The target is a gp6-like phage head-tail connector protein from Ligilactobacillus: MEKDDFINSMLTYLHLDDDPETMQELTAIVDGSIATIINGINQSLTYDDLKADNQFIMALRTLVTQTYYDRELANGYSFGFLSYVAPLQAKYSEVGNDDETDS

The starting binder is a nanobody, numbered sequentially rather than by an antibody scheme: QVQLVESGGGLVQAGGSLRLSCAASGSISDDDVLGWYRQAPGKQRELVAAILSRDKIEYADSVKGRFTLSRDNAKNTVYLQMNSLKPEDTAVYYCNVWRRLSYWGQGTQVTVSS

Here is the predicted structure of the unmutated complex.
């Protein structure tokens, strides 16, 4: 799913209007959530590397939804989010989960 | 950077118990997400138990009531007490610390014989 299509899908999922202020806020949450997931699975990846993986899309939707309703993540990540991420961590770290070789 | 070493795995009969340990080389903070994961051959890695926030611990439905996650901050160690073990629990068990980056141990094998 292309990033713009994902952002638009979140408007429908969260029942939001597409006014400029809402779009700016949602885009910031989506960008931050992508970075969070990538840092947790493999820092060398980009959105384009992951956009066709439905498990990634579900993890991203889950985190964006949680963050939208709890901007500070006061309750931490949800178990459901971590459960979606676990297979991604194994799949994309099968060649090593280090972004760097041991120095 | 955090290095993690799992221990406590082994061969056990069904109905038995094991206690897994995950020793961290760096400090573990209250803001870190801590978890035990497992992966059986040919299966996807799955979350077994996690500390999601300071005091919020959750378990996969398949292990609730049998497994208990705990931490000892003084020893920089996370534990997984596994009771009433089943052959279906056979897997490599991994601990994970997630701060900004995610750090994994090498895993410890748990084999439950029928």
């Amino acid at each position: 799913m292309e990033k713009d299509d994902f952002i638009n899908s979140m408007l429908t999922y969260l029942h939001l209007d597409d006014d400029p202020e809402t779009m700016q806020e949602l885009t910031a949450i989506v960008d931050g959530s992508i970075a969070t997931i990538i840092n947790g699975i493999n820092q060398s990846l980009t959105y384009d590397d992951l956009k066709a993986d439905n498990q990634f899309i579900m993890a991203l939707r889950t985190l964006v939804t949680q963050t939208y309703y709890d901007r500070e993540l006061a309750n931490g990540y949800s178990f459901g989010f971590l459960s979606y991420v676990a297979p991604l961590q194994a799949k994309y770290s099968e060649v090593g989960n280090d972004d760097e070789t041991d120095s | 950077q955090v290095q993690l070493v799992e221990s406590g795995g082994g061969l056990v009969q069904a109905g038995g118990s094991l206690r897994l340990s995950c020793a961290a080389s760096g400090s573990i903070s209250d803001d870190d997400v801590l978890g035990w994961y497992r992966q059986a051959p040919g299966k996807q890695r799955e979350l077994v138990a996690a500390i999601l926030s300071r005091d919020k611990i959750e378990y996969a439905d398949s292990v609730k009531g049998r497994f208990t996650l705990s931490r000892d901050n003084a020893k920089n160690t996370v534990y997984l007490q596994m009771n009433s073990l089943k052959p279906e629990d056979t897997a490599v068990y991994y601990c994970n610390v997630w701060r900004r980056l995610s750090y994994w141990g090498q895993g410890t094998q748990v084999t439950v014989s029928s």

The site combines helices, bearing target residues such as Asn39, Gly40, Phe79, Leu82 and Gln89, with a loop running from Glu72 to Ser78. The nanobody's CDR2 lies by that loop and Phe79, CDR1 reaches Tyr77 and Leu82, and CDR3 and part of the framework rest against the helices. Every structure and verdict on binding here comes from computation, with nothing measured. Each design is made from, and compared with, the best so far, called the template.

What happens with Leu52→Ile/Ser53→Asn/Arg100→Lys/Ser102→Asn, spread over CDR2 and CDR3?

Result: The modelled interface deteriorates sharply. Ile52 trades the target's Phe79 for Gly76 and Leu82, and Lys100 only grazes target Asn39, where arginine rested. Asn53 and Asn102 add hydrogen bonds to the target backbone, but the binder's Trp98 and Leu101 lose target Thr36 and Asn39, respectively. The new bonds may not make up for looser packing, though no single mutation can be blamed.

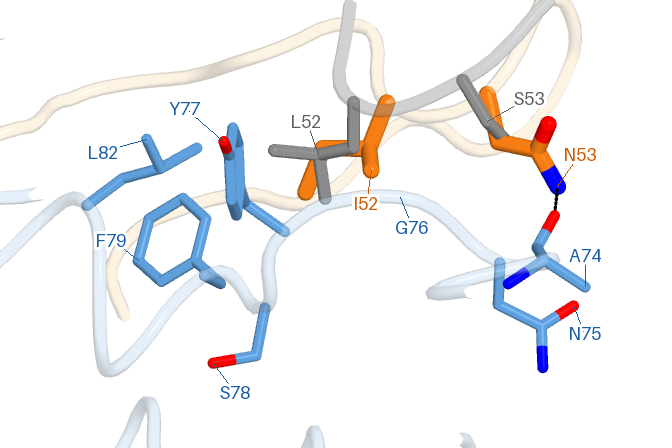
Leu52→Ile/Ser53→Asn near target Ala74 to Phe79 and Leu82, with old side chains gray, new ones orange and the target blue. Here and below, any dashes link polar atoms that lie close in one sampled model; only those that persist from model to model count as bonds in the text.

How does CDR3 respond to Trp98→Phe/Leu101→Thr?

Result: This pair is predicted to weaken binding greatly. Trp98 spans the target's Thr36, Gly40, Phe81, Leu82 and Val85, whereas the smaller phenylalanine reaches just Gly40 and Tyr77. Thr101 gives up leucine's fit against target Asn39 and Gln43. Both side chains shrink, probably leaving the helical surface poorly covered.

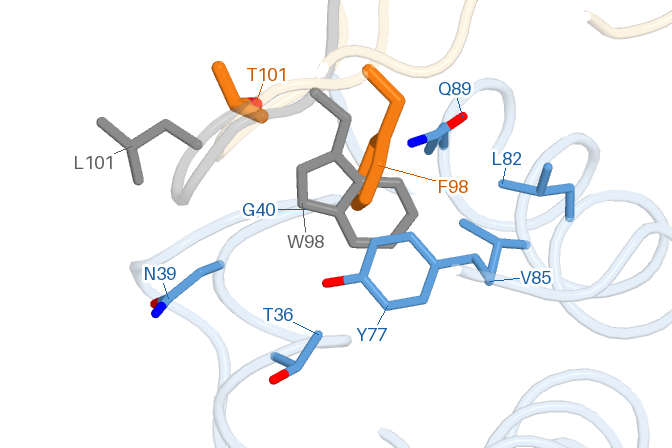
Trp98→Phe/Leu101→Thr among target Thr36, Asn39, Gly40, Tyr77, Leu82, Val85 and Gln89.

What does Ser53→Arg do in CDR2?

Result: The modelled interface improves. Serine hardly reaches the target's Asn75 and Gly76, while arginine lies along both and hydrogen-bonds to the Leu73 backbone. The binder's Arg54 also gains a bond to target Asn75. A long hydrogen-bond donor seems well suited to the loop's exposed carbonyls. This design becomes the template.

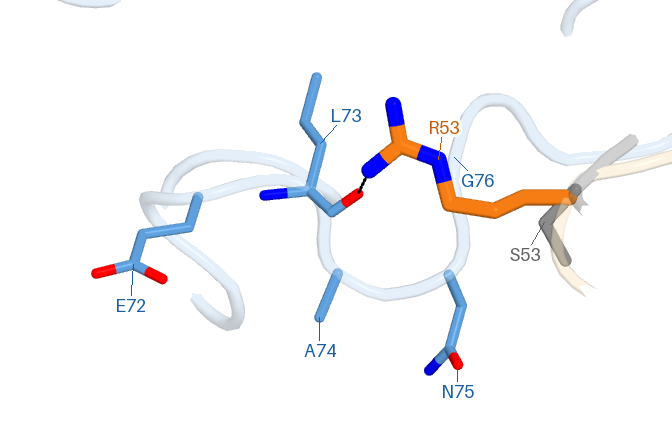
Ser53→Arg beside the target loop from Glu72 to Gly76.

What about Val33→Thr/Lys56→Arg, in CDR1 and CDR2?

Result: The design is expected to be a stronger binder, and both mutations are carried forward. Thr33, similar to valine in shape but more polar, keeps the contact with target Leu82. Arg56 brushes target Asn75, where lysine had no steady partner. The binder's Trp98 gains target Tyr77, while Arg54 loses its bond to Asn75. These small shifts do not reveal which mutation helps.

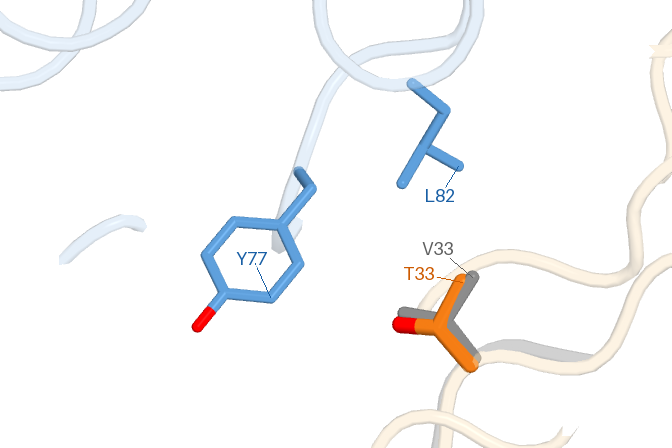
Val33→Thr next to target Tyr77 and Leu82.

How do CDR2 and CDR3 take Arg53→Ser/Glu58→Tyr/Trp98→Pro/Leu101→Tyr?

Result: The design is far inferior by the score. The model cannot place it reliably, so its contacts are unknown. It gives up Arg53, which bonded to the target loop, and Trp98, which covered the helices; proline also restricts the backbone. Those are plausible causes, but the residues facing target Phe79 and Gln43 change too.

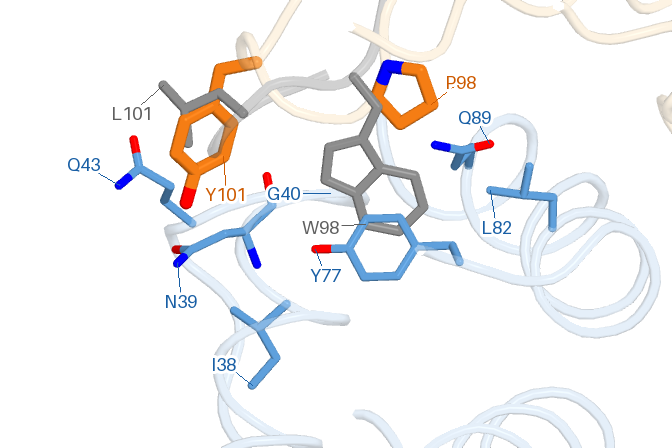
Trp98→Pro/Leu101→Tyr laid onto the template's pose, near target Asn39, Gly40, Gln43, Tyr77, Leu82 and Gln89.

Where does Thr33→Met/Arg100→His, in CDR1 and CDR3, lead?

Result: The pair is predicted to destabilize the complex. The longer Met33 meets the target's Tyr77 instead of Leu82. His100 stays against target Asn39 and adds a hydrogen bond to it, and the binder's Arg54 settles on target Ala74. Leaving Leu82 may matter, but the contacts offer no clear explanation.

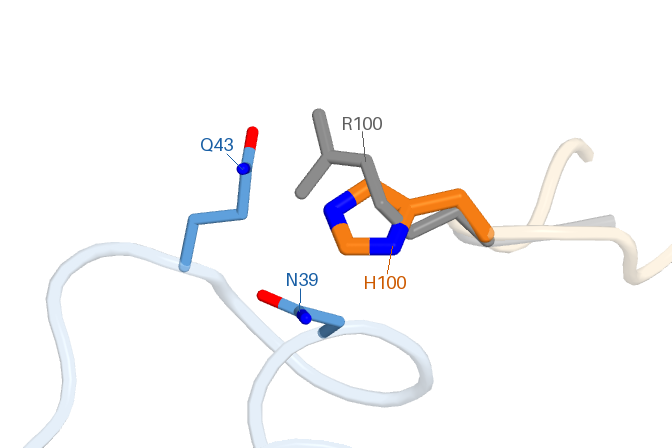
Arg100→His beside target Asn39 and Gln43.

What follows from Arg56→Tyr/Trp98→His, in CDR2 and CDR3?

Result: A much weaker binder is expected. Tyr56 loses arginine's light touch on target Asn75, and His98 merely skims target Leu82 and Gln89. The binder's Leu101 and Ser102 also slip from target Gln43 and Gly40. Histidine is probably too small and polar for the largely hydrophobic patch that tryptophan covers, although it is not tested alone.

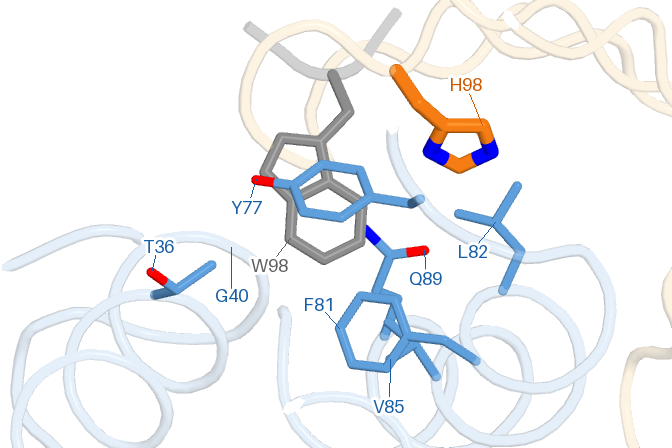
Trp98→His facing target Thr36, Gly40, Tyr77, Phe81, Leu82, Val85 and Gln89.

How does Arg54→Glu/Glu58→Phe/Tyr59→Phe/Leu101→Tyr fare, with three mutations in CDR2 and one in CDR3?

Result: Binding is predicted to weaken substantially. Glu54 cannot donate arginine's hydrogen bond to the backbone of target Ala74. Phe58 and Phe59 meet target Phe79 much as their predecessors did, and Tyr101 adds a bond to target Gln43. In the framework, Gln44 loses its bond to target Gln55. Placing a negative charge by the loop's carbonyls may be costly, but the effects cannot be separated.

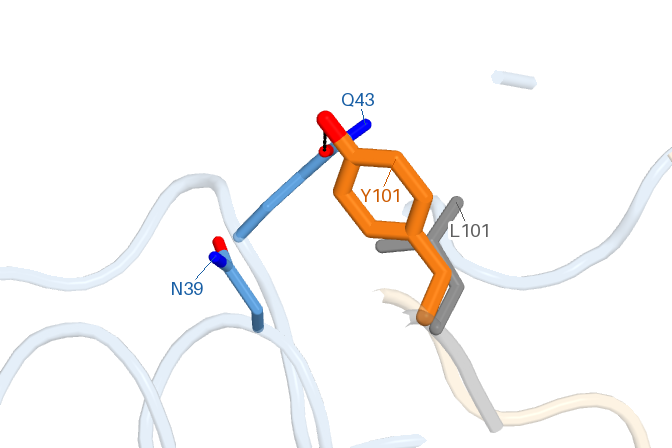
Leu101→Tyr beside target Asn39 and Gln43.

What is the effect of Arg100→Lys alone in CDR3?

Result: The modelled interface is essentially unchanged, and the template stays. Lysine rests against target Asn39 as arginine does, so arginine's guanidinium group appears unnecessary here. This also suggests that Lys100 was not, by itself, the first design's problem.

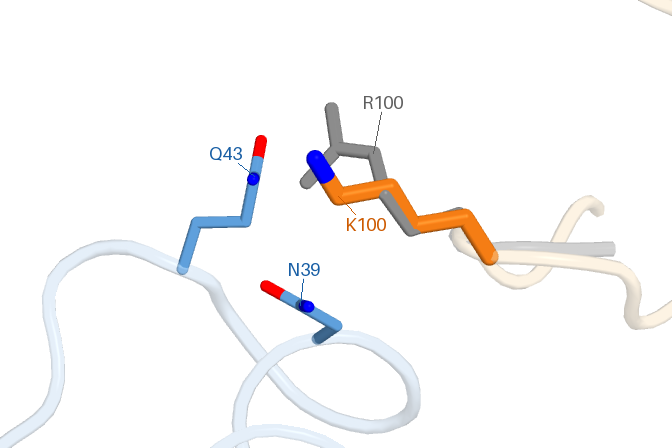
Arg100→Lys next to target Asn39 and Gln43.

What comes of Leu52→Phe/Tyr59→Thr/Arg100→Gly/Leu101→Val, across CDR2 and CDR3?

Result: The set is predicted to stabilize the complex and becomes the template. Leu52 had only light contact in the previous template, whereas Phe52 fits against the target's Tyr77, Ser78, Phe79 and Leu82. The binder's Arg53, Arg56 and Ser102 gain hydrogen bonds to the backbone of target Glu72, Tyr77 and Gly40, respectively.

Thr59 still grazes target Phe79, Val101 keeps Asn39 and Gln43, and Gly100 largely lets go of Asn39. The binder's Thr33 and Ala50 lose their packing on target Leu82 and Phe79. Fuller hydrophobic contact at position 52 and the new bonds are plausible reasons for the gain, but the credit belongs to the whole set.

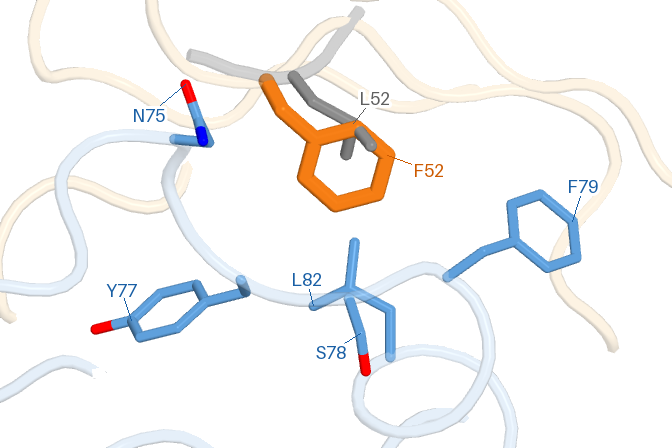
Leu52→Phe among target Asn75, Tyr77, Ser78, Phe79 and Leu82.

How does Thr33→Val/Arg54→Ala play out in CDR1 and CDR2?

Result: The modelled interface deteriorates markedly. Val33 sits more firmly on target Tyr77 than threonine does, Ala54 loses arginine's faint contact with target Ala74 and Asn75, and the binder's Arg53 drops its bond to target Glu72. Arg54 might help position CDR2, but such modest changes do not explain so large a decline.

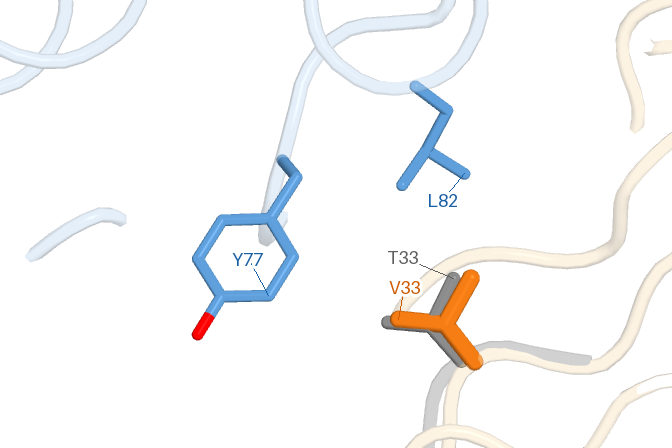
Thr33→Val near target Tyr77 and Leu82.

What does Phe52→Met change in CDR2?

Result: The two designs are about level by the score, so Phe52 stays. Methionine keeps the target's Phe79 and Leu82 but loses Tyr77 and Ser78, while the binder's Thr33 and Ala50 regain Leu82 and Phe79. An aromatic ring is apparently optional when a flexible hydrophobic chain and its neighbors cover the patch.

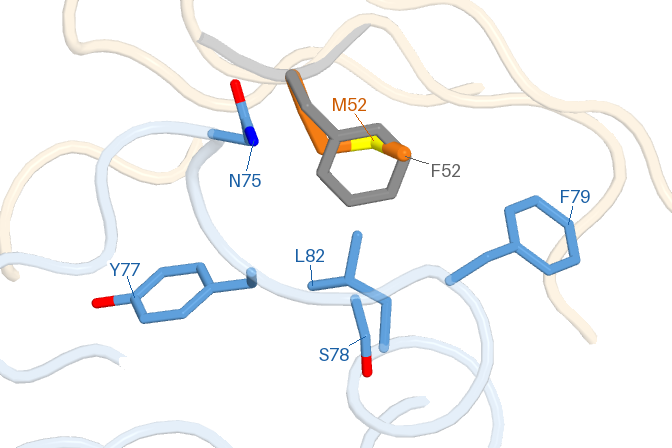
Phe52→Met among target Asn75, Tyr77, Ser78, Phe79 and Leu82.

And Phe52→Asp/Arg54→Gly, both in CDR2?

Result: This design is expected to be a weaker binder. Asp52 meets target Gly76 and hydrogen-bonds to the Tyr77 backbone, but abandons Phe79 and Leu82. Gly54 has no steady target contact. A small charged group is probably a poor cover for the hydrophobic patch, though the loss of Arg54 may contribute.

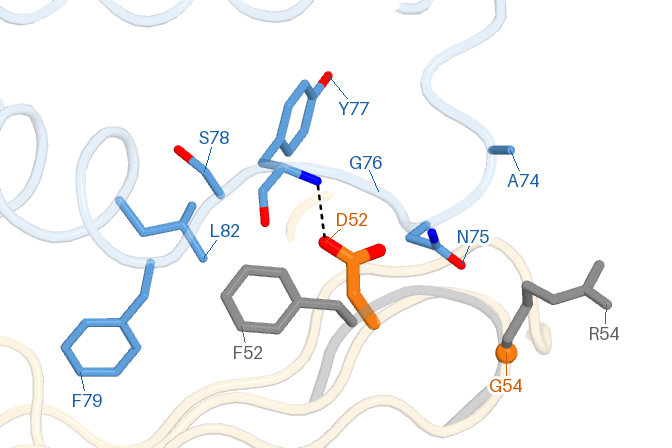
Phe52→Asp/Arg54→Gly by target Ala74 to Phe79 and Leu82.

What happens when CDR2 carries Arg56→Phe?

Result: The mutation is predicted to weaken binding. Arg56 hydrogen-bonds to the backbone of target Asn75 and Tyr77, while phenylalanine has no donor on its side chain and finds no lasting partner. As this is the only mutation, it gives direct support to the value of arginine at this position.

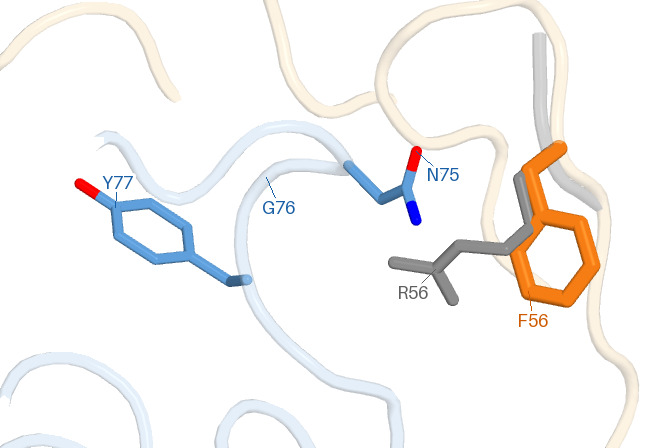
Arg56→Phe near target Asn75, Gly76 and Tyr77.

How about Thr59→Ser, also in CDR2?

Result: The modelled interface holds steady, and Thr59 is kept. Both residues only brush target Phe79, so threonine's extra methyl group seems to contribute little at this edge of the site.

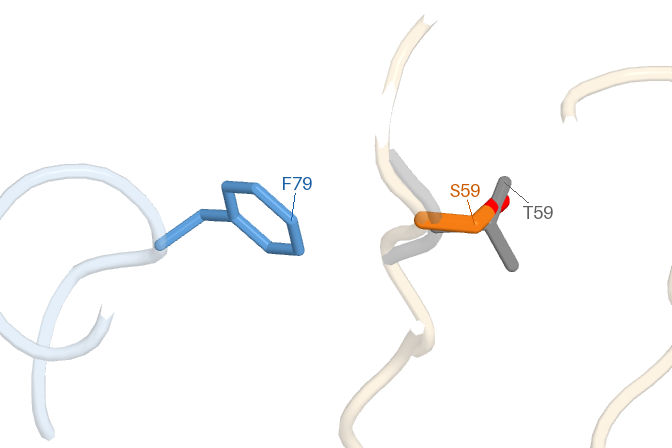
Thr59→Ser near target Phe79.

What do CDR1 and CDR2 make of Thr33→Val/Leu34→Val/Phe52→Leu/Arg53→Ser?

Result: The design is inferior by the score. Leu52 only skims the patch that phenylalanine covers, Ser53 loses the bonds to target Glu72 and Leu73, and the binder's Arg56 loses its bond to target Tyr77. Val33 rests on target Leu82, and position 34 has no steady contact either way. A looser hold on the target loop is the likely cost.

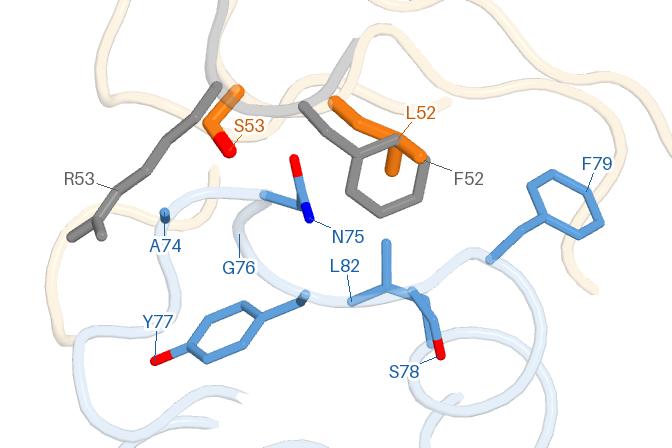
Phe52→Leu/Arg53→Ser by target Ala74 to Phe79 and Leu82.

What if the mutations are limited to Thr33→Val/Phe52→Leu?

Result: The pair is predicted to destabilize the complex, and the template stays. Val33 again meets target Leu82, and Leu52 makes only glancing contacts. Although both arginines are retained, the binder's Arg53 and Arg56 lose their bonds to target Glu72 and Tyr77. Packing at positions 33 and 52 may therefore influence how CDR2 presents its donors to the loop.

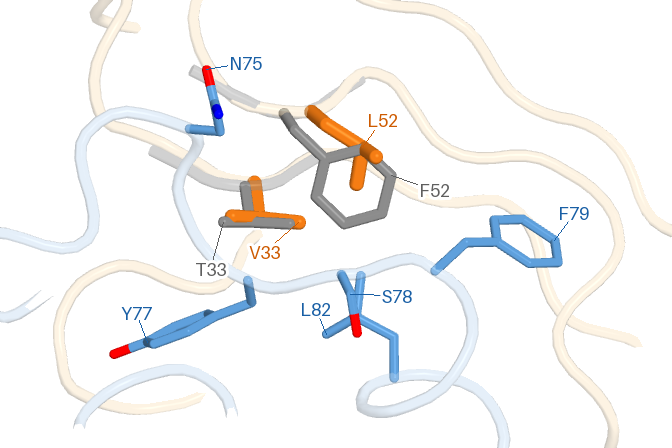
Phe52→Leu/Thr33→Val among target Asn75, Tyr77, Ser78, Phe79 and Leu82.

The best design overall carries Val33→Thr/Leu52→Phe/Ser53→Arg/Lys56→Arg/Tyr59→Thr/Arg100→Gly/Leu101→Val. Its interface is modelled with confidence, and it is expected to be a much stronger binder than the starting nanobody: QVQLVESGGGLVQAGGSLRLSCAASGSISDDDTLGWYRQAPGKQRELVAAIFRRDRIETADSVKGRFTLSRDNAKNTVYLQMNSLKPEDTAVYYCNVWRGVSYWGQGTQVTVSS

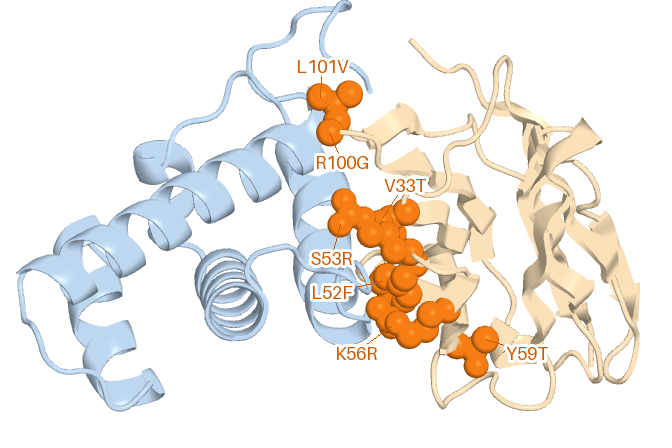
The final complex, with the target pale blue, the binder pale orange and side chains that differ from the start as orange spheres.

For this target, the predictions favor long hydrogen-bond donors facing the loop. Arginine at binder positions 53 and 56 reaches the backbone of target Glu72, Leu73, Asn75 and Tyr77, and each is supported by a single-mutation comparison. Beside them, position 52 does best with a sizeable hydrophobic side chain, phenylalanine or methionine, over target Phe79 and Leu82.

On the helices, the predictions favor Trp98 as a broad cover, with Val101 against target Asn39 and Gln43, and Ser102 bonding to target Gly40 and Gln89. The binder's framework adds Tyr37, Gln44, Arg45, Leu47 and Trp104, none of which was varied. Positions 59 and 100 appear more forgiving.

The changes to avoid, going by the predictions, are an aromatic ring at position 56, aspartate at 52, and replacing Trp98, Arg54 or Thr33, though most of that evidence comes from combined mutations. Extra hydrogen bonds are no guarantee of a better modelled interface, especially when packing is lost along the way.